User: What chemical problem does this site on the Roadblock/LAMTOR2 domain-containing protein from Halorussus pose?

Expert: It combines a helix bearing both charges with strands offering nonpolar side chains and exposed backbone. A binder must cover the greasy parts while replacing the water around the polar ones. All structures and binding effects here are predictions; none are measured.

User: The target sequence is: MHIRAGERVRQFVQQRVGTSLHCVGAYDMESFSVLYRSDEVERAFSDDGVDEYSELVRTVHRTLYEADRLNSAVGEPRCNLTYYGGMHVLLVPIDEENGVTVALSKESGTQFSEFADECLRRARAEVE

The starting design, a 63-residue minibinder, is: SMDEYFKRRQKEFEDQLFELQAAHEQEGTEESREKLDQFLDEFEAFLEEYKRWRRRERRRRRS

The two are predicted to dock like this:
Amino acid sequence: MHIRAGERVRQFVQQRVGTSLHCVGAYDMESFSVLYRSDEVERAFSDDGVDEYSELVRTVHRTLYEADRLNSAVGEPRCNLTYYGGMHVLLVPIDEENGVTVALSKESGTQFSEFADECLRRARAEVE
Amino acid sequence: SMDEYFKRRQKEFEDQLFELQAAHEQEGTEESREKLDQFLDEFEAFLEEYKRWRRRERRRRRS
């Protein structure tokens, strides 16, 4: 689990979108750590809610890496974005075992492809 | 139980991280950045300990 990668992503995202940032988490295939939560998420989510979110994130991550032939043909997964009615959930895979997740309000107004790539660079420490 | 111990300790680290993040966002000083960096080192050390415990627990249950 790469919590420094998650903190780099949290700093980048919070500067860009401020109060639209709901949550940042770091995860691996057996664990999850909340690295940031808004007051709204703190009030709305129990520990059981965090557990459900973490299982979803790990399931999506595992599924992305199970497509061995596709990944060999077109490259490793870079990002997954899920548009919920109330928020956007970004999954930023670092490698087969680790990633960072970001939850944003639907009103963030970012160019998602460019934004997702910056989150990945921050998580992988490619930015100086 | 040890599982309850580790989960409680993790939540304590997370709550402390939130406080240090808020302080750094508000102050923006070298001191607040250094506190956050030092804390991340401590949190990483804890997470590594927790991961090692999970590995030992899995081996114990398999034998």

How do they meet?

Expert: The binder's first helix follows the target's strands and reaches its Glu7 and Arg10; the second covers target Met1, Ile3 and Arg4. Each candidate carries substitutions in the binder and is compared with the reference, the best design so far.

User: Does Gln10 to Asn with Glu44 to Asp gain or lose affinity?

Expert: It loses predicted affinity. Both side chains shorten: Asn10 misses the hydrogen bond to the backbone of target Phe32, and Asp44 drops the salt bridge to target Arg4. Binder Glu14 also releases target Ser33.

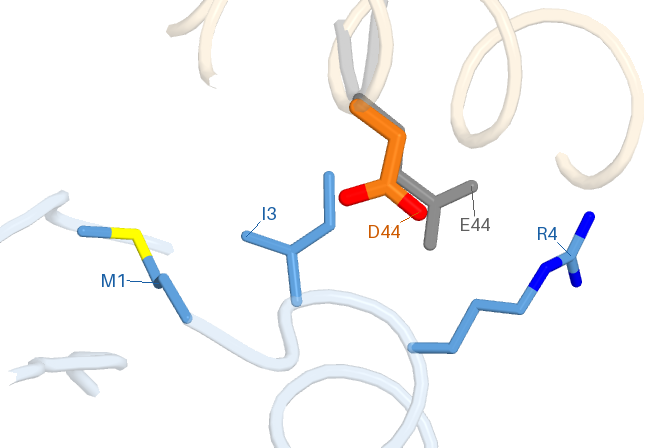
Glu44 to Asp near target Met1, Ile3 and Arg4, with the old side chain gray, the new orange and the target blue. Here and below, any dashes link polar atoms that lie close in one sampled model; the text counts only contacts that most of the models share.

User: Is binding impaired by Leu36 to Phe, Asp41 to Leu, Leu47 to Tyr and Arg54 to Leu?

Expert: Yes, in the model. Tyr47 adds a hydrogen bond to target Ser33, but Leu41 cannot pair with target Arg4, and salt bridges to target Arg37 and Asp47 disappear. Those losses may outweigh the gain.

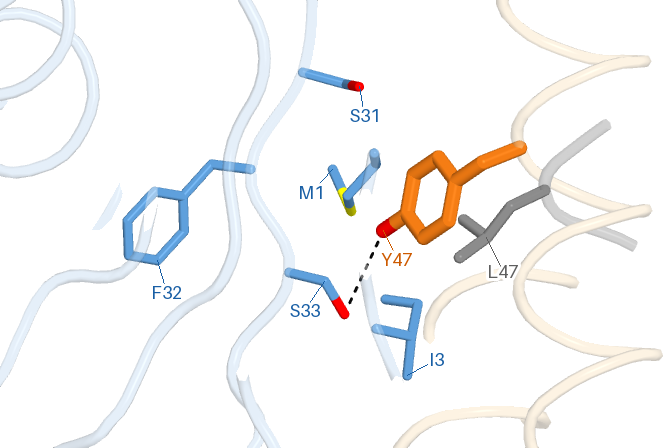
Leu47 to Tyr beside target Met1, Ile3 and Ser33.

User: Is Asp15 to Glu with Glu44 to Asp bad news?

Expert: Neither good nor bad, as predicted. Glu15 keeps the salt bridge to target Arg37, while Asp44 again loses target Arg4. That loss seems tolerable, which points to Asn10 as the earlier liability.

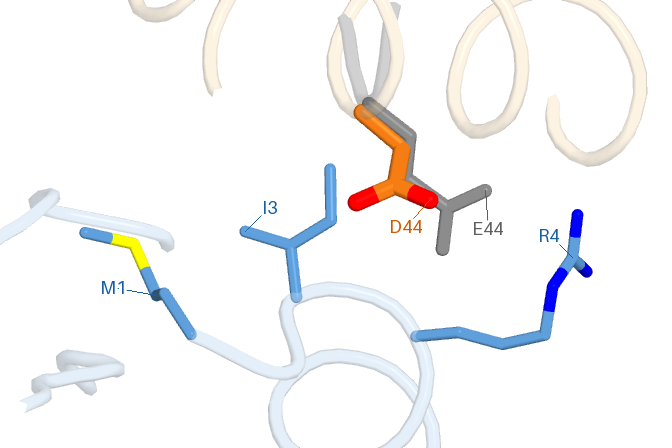
Glu44 to Asp beside target Ile3 and Arg4.

User: Does affinity rise or fall with Glu14 to Val and Gln21 to Tyr?

Expert: Predicted affinity falls steeply, and no reliable pose emerges. In the reference, Glu14 and Gln21 hydrogen bond to the target backbone at Val34 and Leu35 respectively. Valine's side chain cannot do that, and tyrosine is probably too bulky.

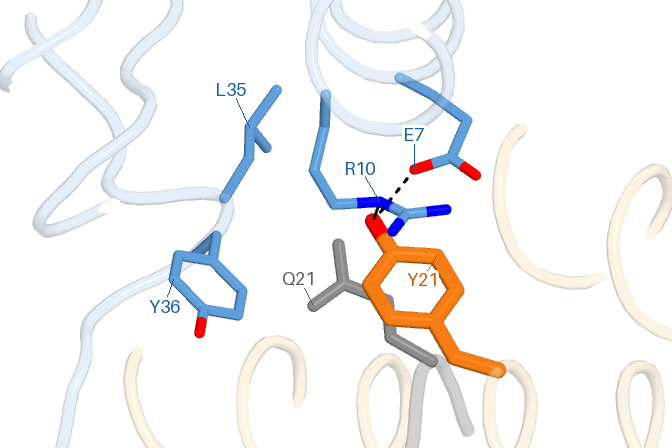
Gln21 to Tyr with target Glu7, Arg10 and Leu35.

User: Do Lys11 to Glu, Gln21 to Phe, Leu36 to Asn and Phe43 to Ala impair binding?

Expert: Severely, by prediction, leaving the placement uncertain. Phe21 lacks the amide that bonded to target Glu7 and Leu35, and Ala43 offers little cover for target Ile3. No single cause can be isolated.

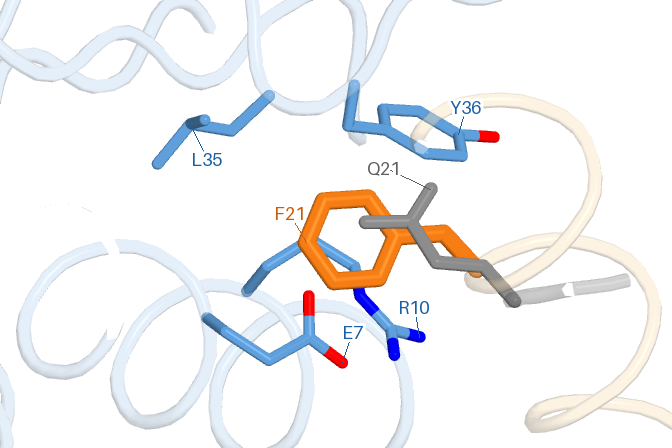
Gln21 to Phe, laid onto the earlier design's pose, near target Glu7, Arg10 and Leu35.

User: Are Glu25 to Arg and Leu36 to Gln good or bad news?

Expert: Neither; computed binding is about level. Arg25 replaces a salt bridge to target Arg10 with a like charge. Meanwhile Gln36 hydrogen bonds to target Glu7 and binder Arg54 pairs with target Glu30, perhaps compensating.

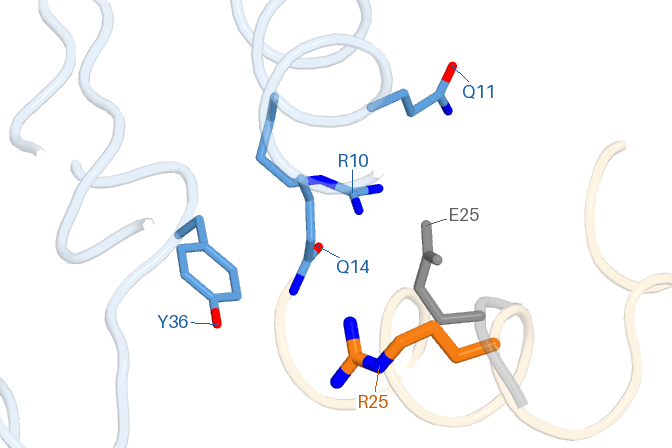
Glu25 to Arg near target Arg10 and Gln14.

User: Is affinity gained or lost with Gln10 to His, Leu17 to His, Phe18 to Met and His24 to Asn?

Expert: Neither, the model suggests. His10 trades the target's Phe32 backbone for its Ser33, and His17 adds a hydrogen bond to target Glu7. But Met18 touches only target Tyr36, where phenylalanine spanned Val34 through Arg37. The starting design remains the reference.

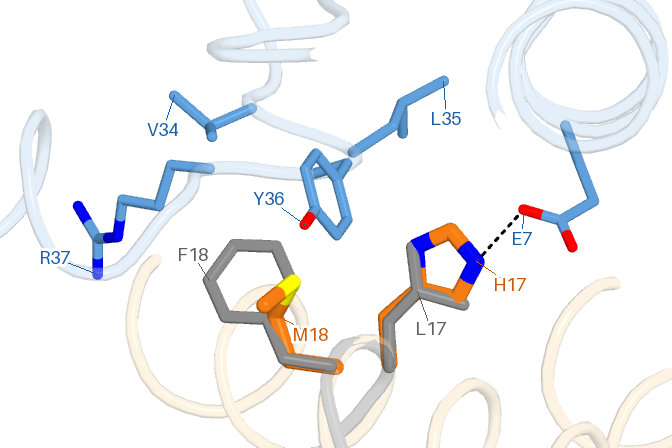
Phe18 to Met and Leu17 to His with target Glu7, Leu35 and Tyr36.

User: Does binding suffer with Asp15 to Glu, Gln21 to Glu, Glu25 to Ala and Asp37 to Val?

Expert: Yes, heavily, in the prediction. Glu21 pairs with target Arg10, but it faces the negative target Glu7 and cannot donate a hydrogen bond to the target's Leu35 backbone. Ala25 and Val37 give up salt bridges to target Arg10 and Arg4.

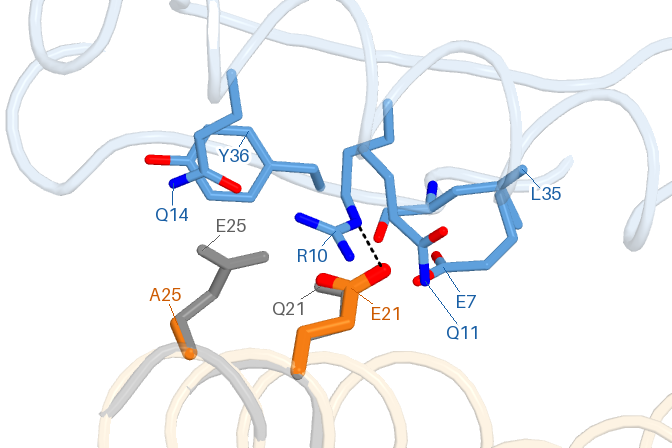
Gln21 to Glu and Glu25 to Ala near target Glu7, Arg10 and Leu35.

User: Are Leu17 to His, His24 to Asn, Glu25 to Asp and Leu40 to Ile bad news?

Expert: No, they are predicted good news, and all carry into a new reference. His17 still rests on target Leu35 while bonding to target Glu7, a suitable dual role for a polar ring. Asp25 and Ile40 preserve their predecessors' contacts, and binder Glu44 now bonds to the backbone of target Ile3 and Arg4. Salt bridges to target Arg37 and Asp47 vanish, so they appear dispensable.

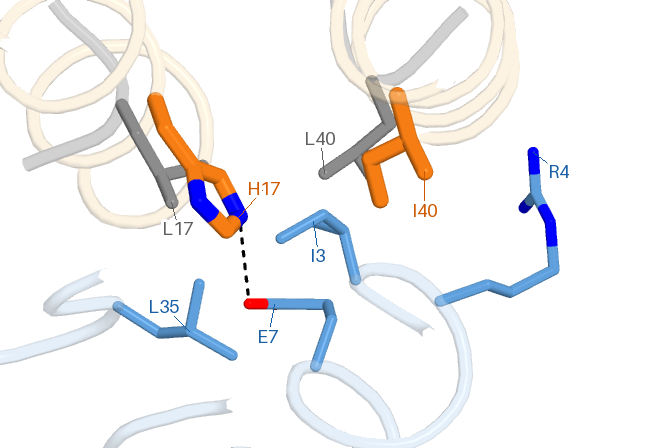
Leu40 to Ile and Leu17 to His with target Ile3, Arg4, Glu7 and Leu35.

User: Does Gln10 to His with Phe18 to Met gain or lose affinity?

Expert: It gains predicted affinity and becomes the reference. His10 lies against target Ser33 and hydrogen bonds to it. Flexible Met18 covers target Leu35 and Tyr36, where this reference's phenylalanine reached only Tyr36. Both appeared in a neutral candidate lacking Asp25 and Ile40, so context seems to matter.

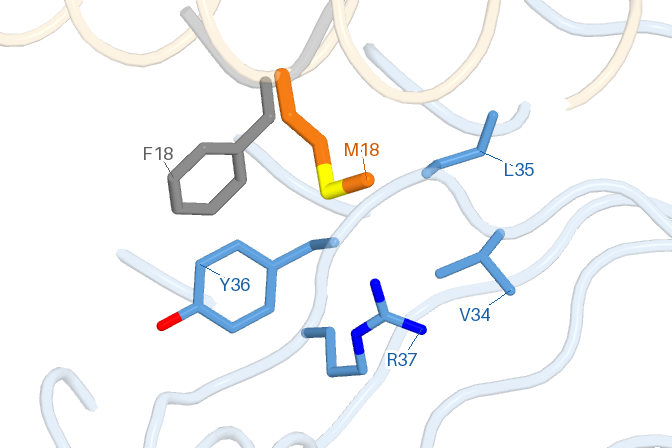
Phe18 to Met beside target Leu35 and Tyr36.

User: Is binding impaired by Glu14 to Ile, Leu36 to His, Asp41 to Trp and Glu44 to Tyr?

Expert: Yes, the modelled loss is large. Ile14 still touches target Val34 but loses the backbone hydrogen bond, and Trp41 only grazes target Arg4, which aspartate paired with. Tyr44 retains its backbone bonds, making it a less obvious cause.

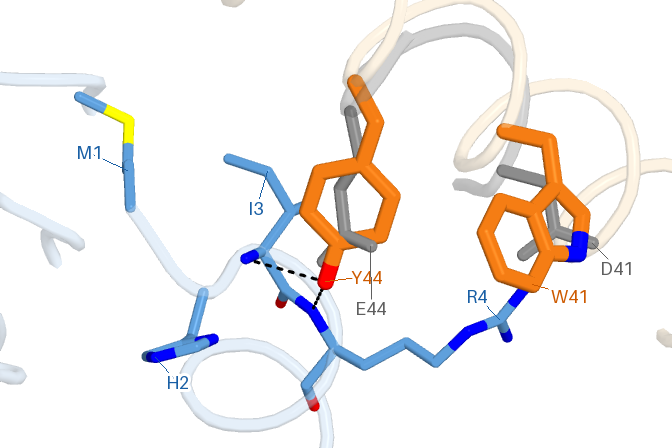
Glu44 to Tyr and Asp41 to Trp near target His2, Ile3 and Arg4.

User: What is the news on Gln21 to Asn, Glu44 to Leu, Leu47 to Ala and Arg54 to Leu?

Expert: Very bad, by prediction. The shorter Asn21 holds the target's Leu35 backbone but misses its Glu7. Leu44 loses the backbone bonds, Ala47 hardly covers target Met1 and Ile3, and Leu54 forfeits a salt bridge to target Glu30.

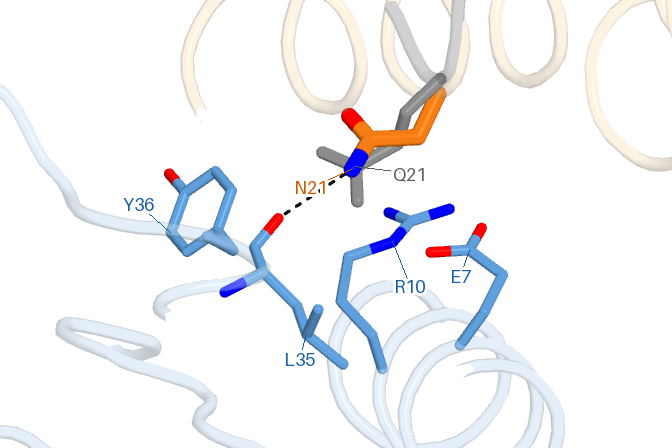
Gln21 to Asn near target Glu7, Arg10 and Leu35.

User: Does affinity rise or fall with Gln21 to Arg and Asp25 to Leu?

Expert: Computed affinity falls sharply. Arg21 pairs with target Glu7 but sits close to the positive target Arg10, which Leu25 no longer balances. Binder His17 loses its contacts too. With opposite target charges adjacent, neutral glutamine probably suits position 21 better than either charge.

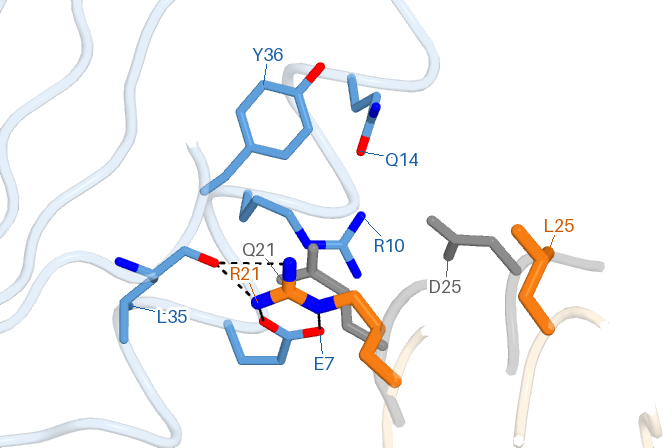
Gln21 to Arg and Asp25 to Leu near target Glu7 and Arg10.

User: Do Glu14 to Arg and Asp37 to Leu impair binding?

Expert: Greatly, in the model. Arg14 and Leu37 still touch target Val34 and Arg4 respectively, but the hydrogen bonds and salt bridge are gone. Mere contact apparently cannot replace these carboxylates.

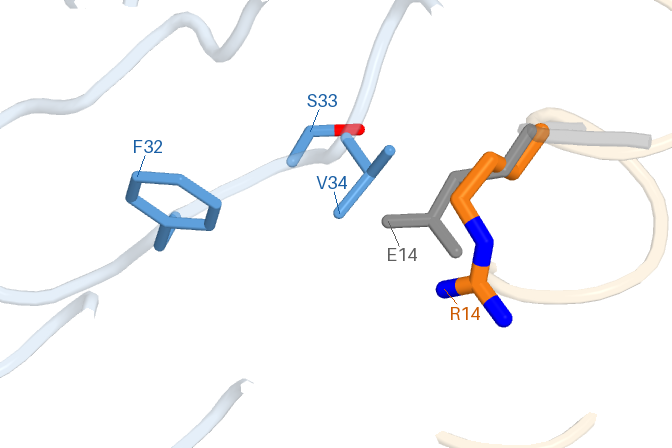
Glu14 to Arg beside target Ser33 and Val34.

User: Are Glu14 to Phe, Ile40 to Ala, Asp41 to Glu and Glu44 to Ser good or bad news?

Expert: Very bad news for predicted binding. Phe14 spreads across target Val34, Leu35 and Tyr36 without bonding to the backbone. Glu41 keeps its salt bridge, but Ala40 withdraws from target Arg4 and Glu7, and Ser44 loses the backbone bonds.

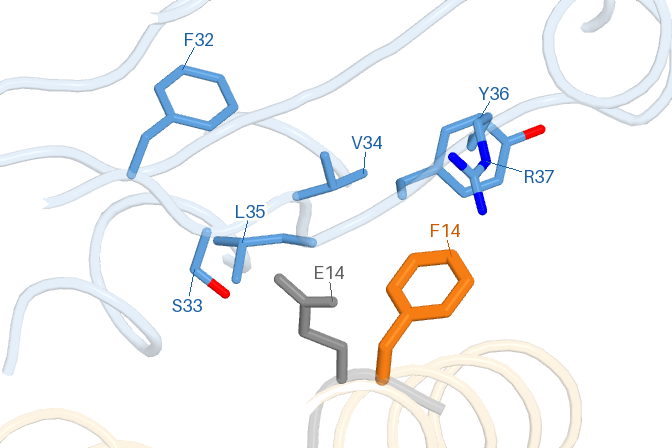
Glu14 to Phe with target Val34, Leu35 and Tyr36.

User: Is affinity gained or lost with Glu14 to Asp, Asn24 to Val, Asp25 to Lys and Leu47 to Ile?

Expert: Much is lost, by prediction. Asp14 keeps the charge but bonds to target Ser33 instead of the Val34 backbone, suggesting that length matters. Lys25 also abandons target Arg10, and Ile47 loses target Ile3.

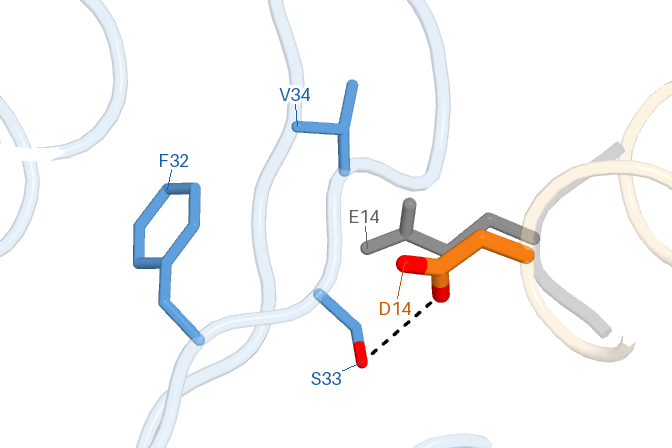
Glu14 to Asp beside target Ser33 and Val34.

User: Does binding suffer with Leu36 to Trp, Ile40 to Thr, Asp41 to Ser and Arg54 to Ala?

Expert: Yes, the computed drop is large. Trp36 adds contact with target Arg4, but Thr40 loses target Glu7, Ser41 reduces its salt bridge with target Arg4 to a hydrogen bond, and Ala54 releases target Glu30. The cost may be shared.

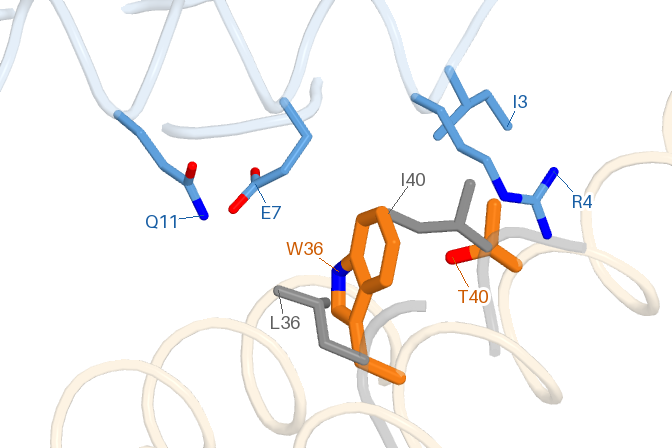
Ile40 to Thr and Leu36 to Trp near target Ile3, Arg4 and Glu7.

User: Are Lys11 to Glu, His17 to Trp, Gln21 to Trp and Asp41 to Glu bad news?

Expert: Yes, predicted binding is far weaker, with no trustworthy pose. The tryptophans replace residues that bonded to target Glu7, so crowding is plausible, though there are no contacts to confirm it.

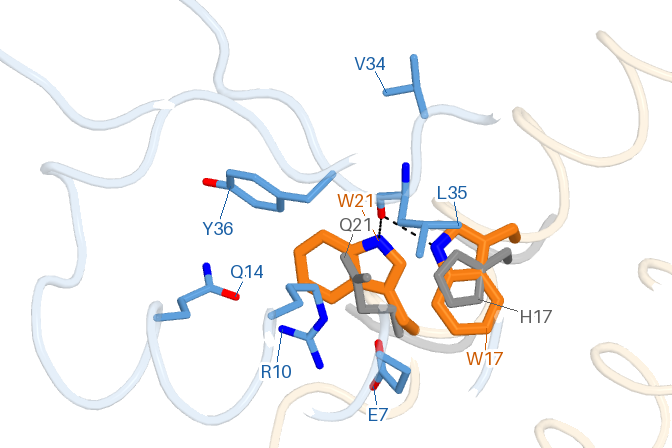
Gln21 to Trp and His17 to Trp with target Glu7, Arg10 and Leu35.

User: Do His10 to Leu, Met18 to Arg, Glu44 to Tyr and Arg54 to Thr gain or lose affinity?

Expert: They lose a great deal of predicted affinity, and the model finds no dependable arrangement. Leu10 cannot mimic histidine's bond to target Ser33, and Arg18 would put charge against target Leu35 and Tyr36, but the cause remains unresolved.

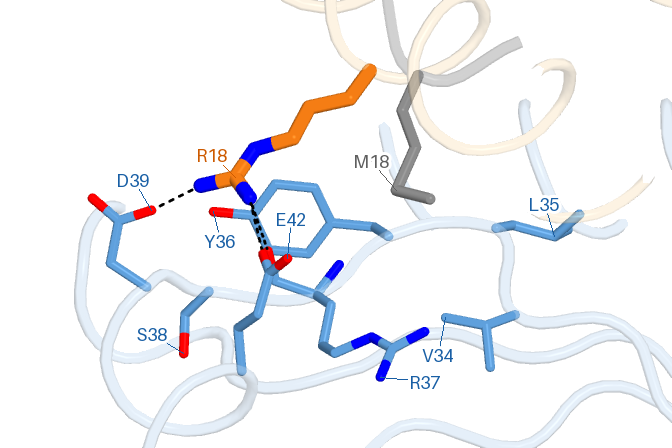
Met18 to Arg near target Leu35, Tyr36 and Arg37.

User: Which design is best overall?

Expert: The one combining Gln10 to His, Leu17 to His, Phe18 to Met, His24 to Asn, Glu25 to Asp and Leu40 to Ile. It is predicted to bind better than the start, with a confidently modelled interface.

Its sequence is: SMDEYFKRRHKEFEDQHMELQAANDQEGTEESREKLDQFIDEFEAFLEEYKRWRRRERRRRRS

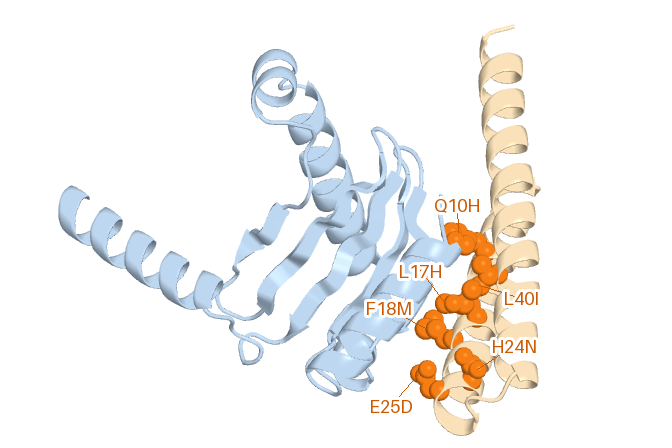
The final complex, with the target pale blue, the binder pale orange and side chains that differ from the start as orange spheres.

User: What does this target want from a binder?

Expert: The predictions favor polar side chains of the right length. Binder Glu14 reaches the target's Val34 backbone, while Gln21 links its Leu35 backbone and Glu7. Every candidate replacing either fares far worse, though always alongside other substitutions.

Along the strands, they favor binder His10 at target Ser33, His17 between target Leu35 and Glu7, and Met18 over target Leu35 and Tyr36. On the binder's second helix, they favor aspartates at 37 and 41 for target Arg4, Glu44 for the nearby backbone, and nonpolar Ile40, Phe43 and Leu47 around target Ile3. Binder Asp25 and Arg54 add salt bridges to target Arg10 and Glu30, though the former seems negotiable.

They disfavor charges or large rings at binder position 21, shrinking the nonpolar cover over target Ile3, and trading the carboxylates at 14, 37 or 41 for greasy contact.